# A nanobody against the RsbRD N-terminal domain

The surface this nanobody covers is a helical face of the N-terminal domain of RsbRD, a bacterial RsbT co-antagonist protein. It mixes hydrophobic side chains with charged and polar ones.

Target: MAAKKSASAAIPPKERERFEECVAGIRSFLELWTQFYWAFRHAFLGEPVTSQSEYQFLQMKSEVARRHQFLFEQLGDLYINGGLLTDLLRMIVNLEKVSKTQKDNYHKIEKFWHMVFLNLQDTLISIQFRLDQEDKQ

Starting nanobody: EVQLVESGGGLVQPGGSLRLSCTASGMITDLNIMGWYRQAPGNQRELAATITFGGGTGYADSVKGRFTISRDKNTVYLQMNSLKPEDTAVYYCHLWLIDGRGRSKDYWGQGTQVTVSS

Structure prediction before any mutation:
Amino acid sequence: MAAKKSASAAIPPKERERFEECVAGIRSFLELWTQFYWAFRHAFLGEPVTSQSEYQFLQMKSEVARRHQFLFEQLGDLYINGGLLTDLLRMIVNLEKVSKTQKDNYHKIEKFWHMVFLNLQDTLISIQFRLDQEDKQ
Amino acid sequence: EVQLVESGGGLVQPGGSLRLSCTASGMITDLNIMGWYRQAPGNQRELAATITFGGGTGYADSVKGRFTISRDKNTVYLQMNSLKPEDTAVYYCHLWLIDGRGRSKDYWGQGTQVTVSS
Repeated sequence: MAAKKSASAAIPPKERERFEECVAGIRSFLELWTQFYWAFRHAFLGEPVTSQSEYQFLQMKSEVARRHQFLFEQLGDLYINGGLLTDLLRMIVNLEKVSKTQKDNYHKIEKFWHMVFLNLQDTLISIQFRLDQEDKQ
Repeated sequence: EVQLVESGGGLVQPGGSLRLSCTASGMITDLNIMGWYRQAPGNQRELAATITFGGGTGYADSVKGRFTISRDKNTVYLQMNSLKPEDTAVYYCHLWLIDGRGRSKDYWGQGTQVTVSS
């Protein structure tokens, strides 16, 4: 039984390619998100913060923000938890501030990071099932 | 090296039940998604059910309401109820894992046959 506008709740062919890009993009974004975690965790654990490491970290933050915006634009309401990621980026100003963060505040940062991670995973599997359903039709 | 060990397949009559299990061993971080794909003869492999580390689940429409995926850490289970002949397929355990350096890889089990036939 197909609900249509087009076929049977299926994703139209052009939109299918867009969702395939989003699946690959979310998988790549989860990799970057994990690298982002280790960068600020190493600073919290005492790895020296230099001008070079700050510059590289801020470039990584900018890339995180760009990938977040891309997913929001492509997926709209299907993109779970867009606001939480923005809140986290405001909490993580730079490596110097993370390195001086009190333990309780750092745990809050890690909690938000994990919530964003899980919501990205949920978004990924939601989009994957929409694509696989279309393959059957 | 990550390894997936599957069990629980077999022959069952229509309307019957089977429970599949799959354990991932080796260097397994919490940064993973597990699930089952299935492949019937002459068809492409399809995603049947998936579960995130945090317990979020997804199901193909063809199995929703009949299959239940669950996990206990690195072991994932698929309870298959009200089985139909069209569920006959090789079922593959799947793991998508992000390692400690932020790189990901897909791992696949060897597959276990599920046959629903009178």

All structures and effects on binding here are computational predictions, not measurements. Residues are numbered sequentially along each chain, not by an antibody scheme. Mutations are always in the binder, and each variant is built on and compared with the current lead, initially the starting nanobody.

## Variant 1

Is the G100R variant a stronger binder than the current lead, or a weaker one?

Prediction: much weaker. G100, in CDR3, only grazes target W38, and with arginine there, no reliable pose emerges. The loop may need glycine's flexibility or small size.

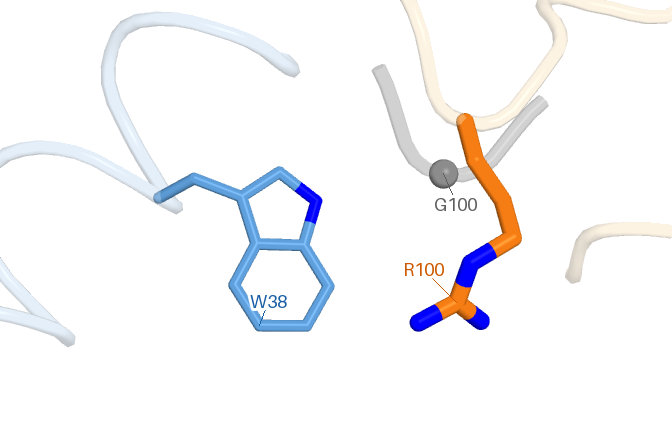
G100R laid onto the earlier pose near target W38, with the old side chain gray, the new one orange and target residues blue. Only one of the repeated predictions is pictured each time, with dashes for its possible hydrogen bonds; some don't hold up in repeat predictions, and the text doesn't count them.

## Variant 2

Imagine changing only G56K. How would affinity compare?

Prediction: higher. In CDR2, glycine barely reaches target D122 and I125, whereas lysine packs against D122. Its length and positive charge plausibly suit this acidic spot. G56K is carried forward.

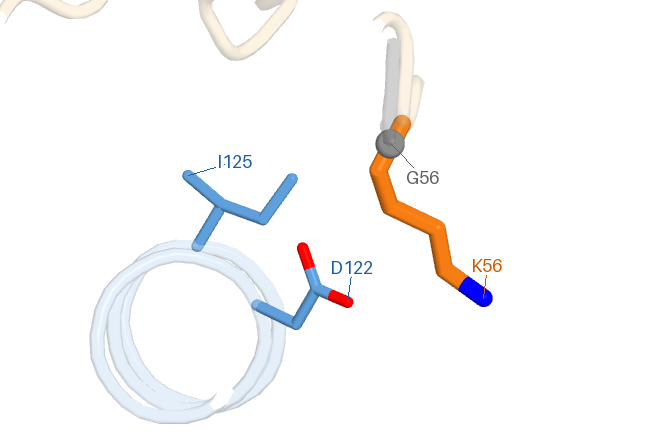
G56K with target D122 and I125.

## Variant 3

Do N32R, T52S and S104H together improve binding?

Prediction: no, a large regression. In the current lead, the backbone of N32 (CDR1) hydrogen-bonds to target Q121, T52 (CDR2) packs against that same residue, and S104 (CDR3) hydrogen-bonds to target E31. The variant has no dependable pose, and the blame cannot be divided.

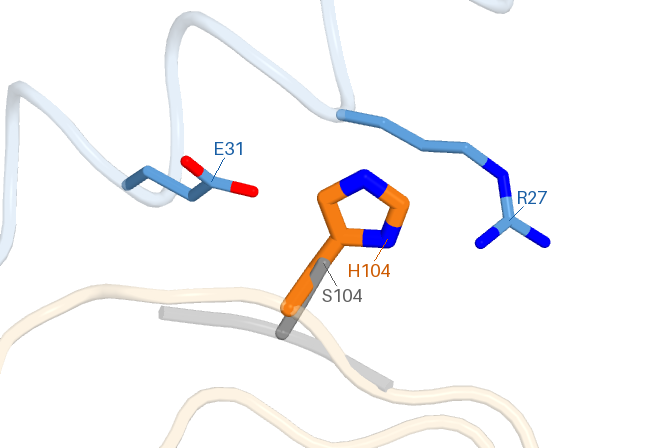
S104H with target R27 and E31.

## Variant 4

Consider Y59R with D99E. Do they raise, lower or preserve binding?

Prediction: they lower it. CDR2 position 59 skims target F129 either way. In CDR3, D99's light touch on target T34 disappears, as does the backbone hydrogen bond from G102 to target Q35. The longer glutamate may unsettle the loop.

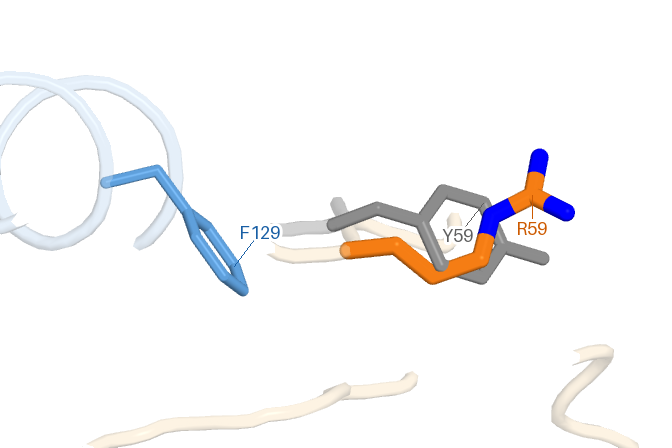
Y59R with target F129.

## Variant 5

Is G54D with S104G an upgrade for binding?

Prediction: no, a downgrade. In CDR2, D54 gains only a faint contact with target L118. G104 keeps the backbone hydrogen bond to target E31 but loses serine's side-chain bond and packing. That loss may matter, as may placing an acid near target D122.

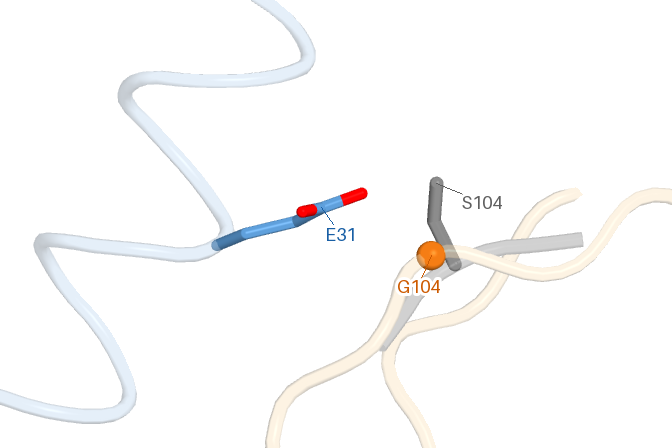
S104G with target E31.

## Variant 6

Is binding diminished by S104F with D106Q?

Prediction: yes, greatly, and no credible pose remains. Phenylalanine lacks serine's hydroxyl for bonding to target E31, and neutral glutamine cannot reproduce D106's salt bridge to target R27. Either loss could loosen CDR3.

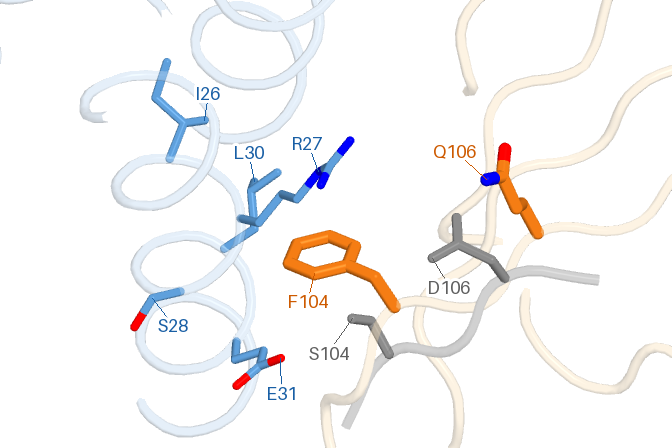
S104F and D106Q with target residues including R27, L30 and E31.

## Variant 7

Do Y59F and R103N make a stronger binder or a weaker one?

Prediction: a weaker one. Position 59 still only brushes target F129. In CDR3, R103 grazes target E31, while asparagine grazes E31 and Q35. These contacts explain little, though removing a positive charge near E31 may hurt.

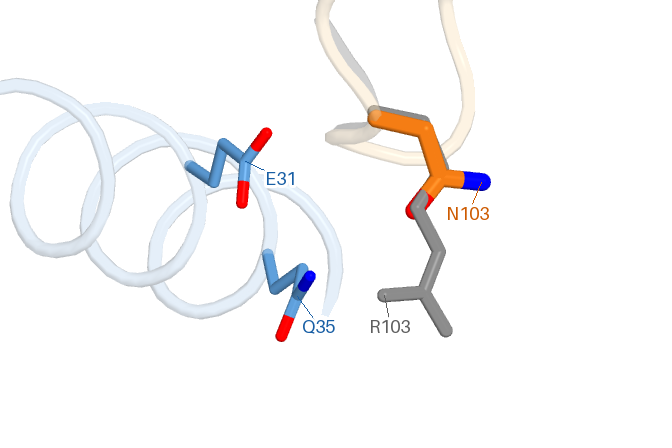
R103N with target E31 and Q35.

## Variant 8

Imagine the current lead with T50K and G58Q. What happens to affinity?

Prediction: it falls sharply, with no trustworthy pose. In CDR2, T50 packs on target F129, and G58 lightly touches target I125 and F129. Long polar side chains probably fit this hydrophobic patch poorly.

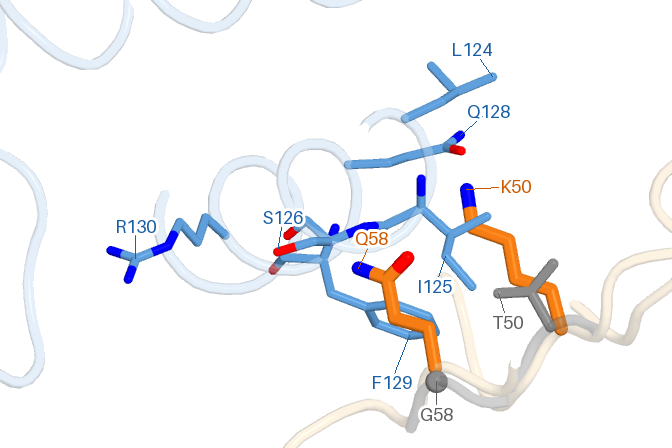
T50K and G58Q laid onto the earlier pose near target residues including I125 and F129.

## Variant 9

Does combining N32Y, G54R and W96Y improve binding?

Prediction: yes, an improvement. G54 had no steady contact, but arginine packs on target L118, hydrogen-bonds to N119 and forms a salt bridge with D122. In CDR3, Y96 preserves tryptophan's packing on target R27, L30 and L124. Y32 loses the backbone bond to target Q121. Arginine's new contacts suggest an explanation, although its effect is not isolated. All three mutations are kept.

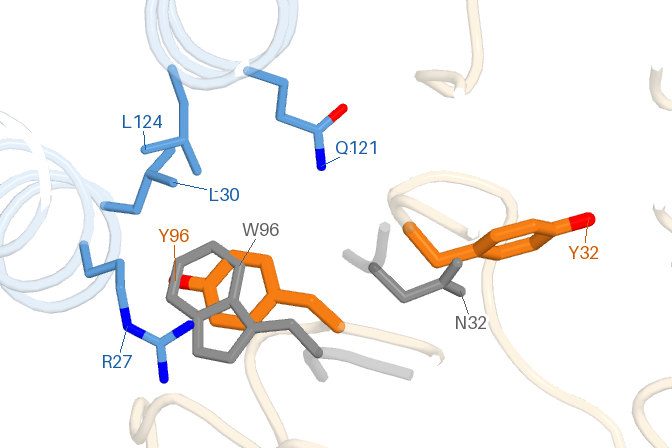
W96Y and N32Y with target R27, L30, Q121 and L124.

## Variant 10

Consider T50S with Y59A. Does binding rise, fall or hold?

Prediction: it rises. S50 keeps threonine's packing on target F129 but not on I125, and position 59 remains marginal. Elsewhere, the backbones of binder F53 and G102 gain hydrogen bonds to target Q121 and Q35, respectively. Smaller side chains may let the nanobody settle more closely. Both join the current lead.

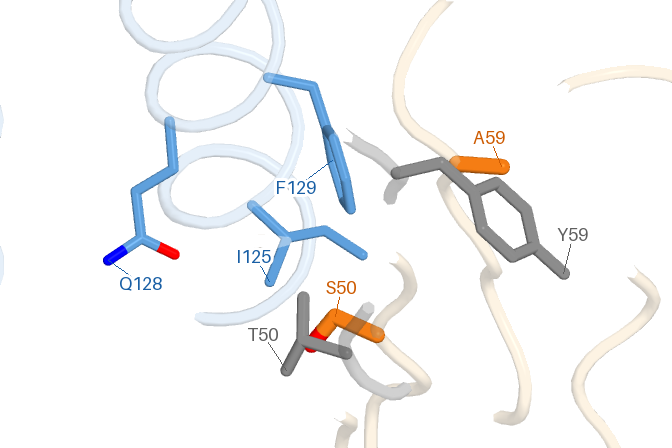
T50S and Y59A with target I125, Q128 and F129.

## Variant 11

Is G58V with G102F an upgrade over the current lead?

Prediction: no, a downgrade in binding. V58 now packs on target I125 and F129, and F102 trades the backbone bond to target Q35 for packing on T34, Q35 and W38. However, binder S50 loses its packing on target F129, and binder I98 on target F117. The added bulk seems to displace existing contacts.

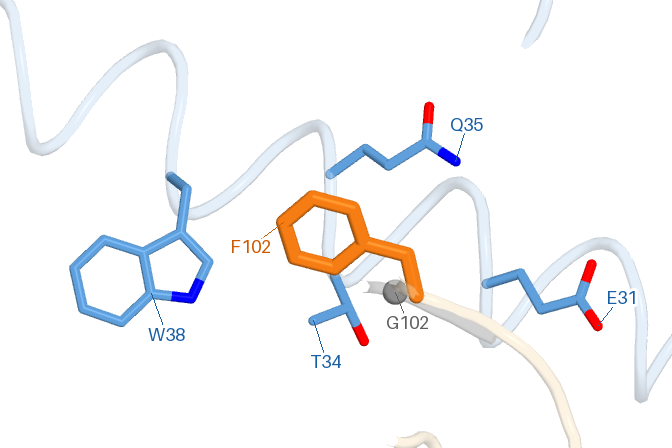
G102F with target E31, T34, Q35 and W38.

## Variant 12

Do I33L, R54T and R101Y diminish binding?

Prediction: yes, severely. In CDR1, L33 keeps isoleucine's packing on target I125 but loses Q121. T54 barely reaches target L118 and gives up arginine's bonds to N119 and D122, while CDR3 position 101 still just grazes target W38. Binder T52 also loses its contacts. A new salt bridge from binder K56 to target D122 apparently cannot compensate.

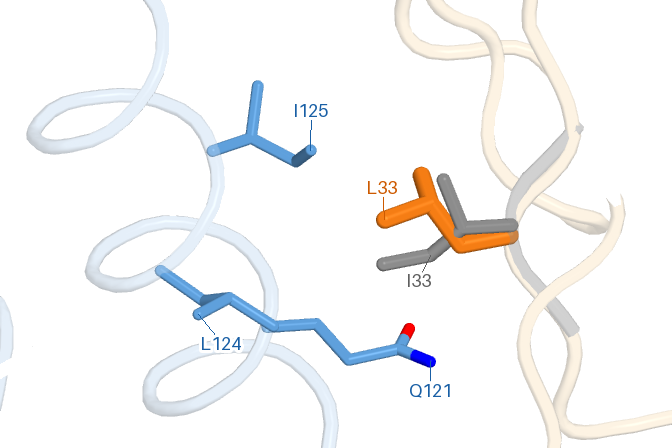
I33L with target Q121, L124 and I125.

## Variant 13

Which describes Y96T: a stronger binder or a weaker one?

Prediction: a far weaker one. Tyrosine packs on target R27, L30 and L124, whereas threonine makes no steady contact, and binder D106 loses its salt bridge to R27. Since tryptophan reaches the same residues as tyrosine, this single mutation suggests that the site needs a large side chain.

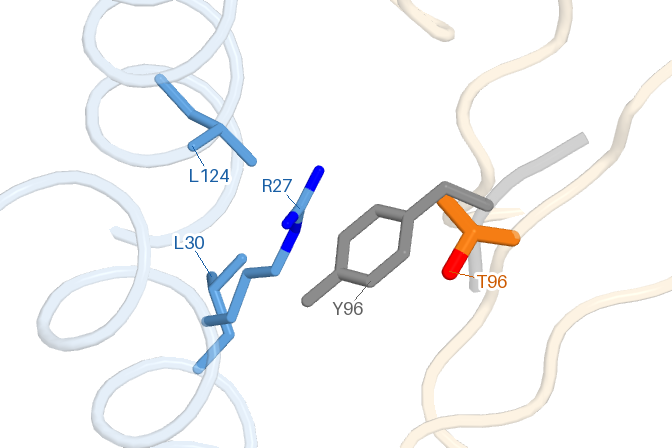
Y96T with target R27, L30 and L124.

## Variant 14

Imagine adding I33F, R101K and S104N. How would affinity compare?

Prediction: lower. F33 adds target L124 to isoleucine's packing partners, K101 grazes target W38 as arginine did, and N104 retains serine's hydrogen bonds to target R27 and E31. Yet the pose shifts, and binder T52 loses its hold on target Q121, D122 and I125. The larger residues may push the nanobody out of position.

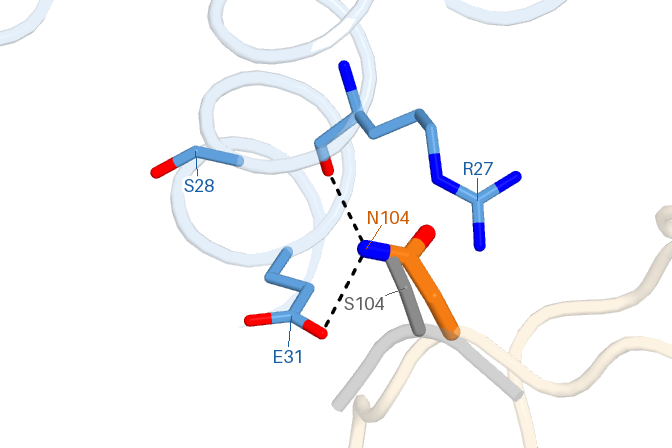
S104N with target R27, S28 and E31.

## Variant 15

Does G58Y with S104G represent an improvement in binding?

Prediction: no, a large regression, with a different pose. Y58 loses even glycine's light contact with target I125 and F129. G104 leaves serine's partners, target R27 and E31, and merely brushes D132. Crowding at 58 and lost anchoring at 104 may both contribute.

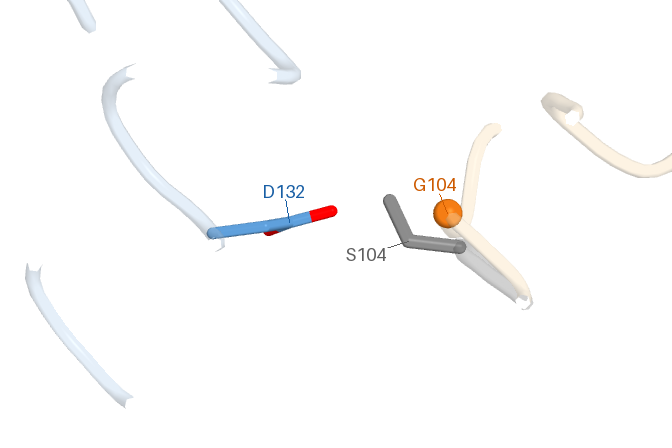
S104G near target D132, with the old binder laid onto the new pose.

## What this target wants

The best design is variant 10, which carries N32Y, T50S, G54R, G56K, Y59A and W96Y. It is predicted to bind far better than the start, with a confidently modelled interface.

Final nanobody: EVQLVESGGGLVQPGGSLRLSCTASGMITDLYIMGWYRQAPGNQRELAASITFRGKTGAADSVKGRFTISRDKNTVYLQMNSLKPEDTAVYYCHLYLIDGRGRSKDYWGQGTQVTVSS

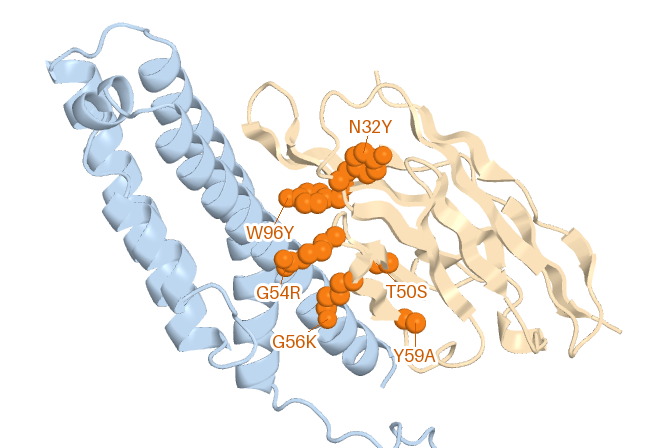
The final complex, with the target pale blue, the binder pale orange and side chains that differ from the start as orange spheres.

In CDR3, the predictions favor an aromatic residue at 96 against target R27, L30 and L124, with I98 packing beside it. Serine at 104 supplies hydrogen bonds to target R27 and E31, and aspartate at 106 pairs with R27.

In CDR2, they favor long, positive side chains at 54 and 56 around target D122. Binder I33 and T52 cover target Q121 and I125, while framework L47 and a small residue at 50 meet target F129.

The predictions argue against shrinking 96, removing the positive charge at 54, replacing S104, or putting bulk in place of glycines 58, 100 and 102. Only the lessons at 56, 96 and 100 rest on single mutations, so the others are more tentative. Throughout, new contacts tend to pay off when the main anchors stay in place.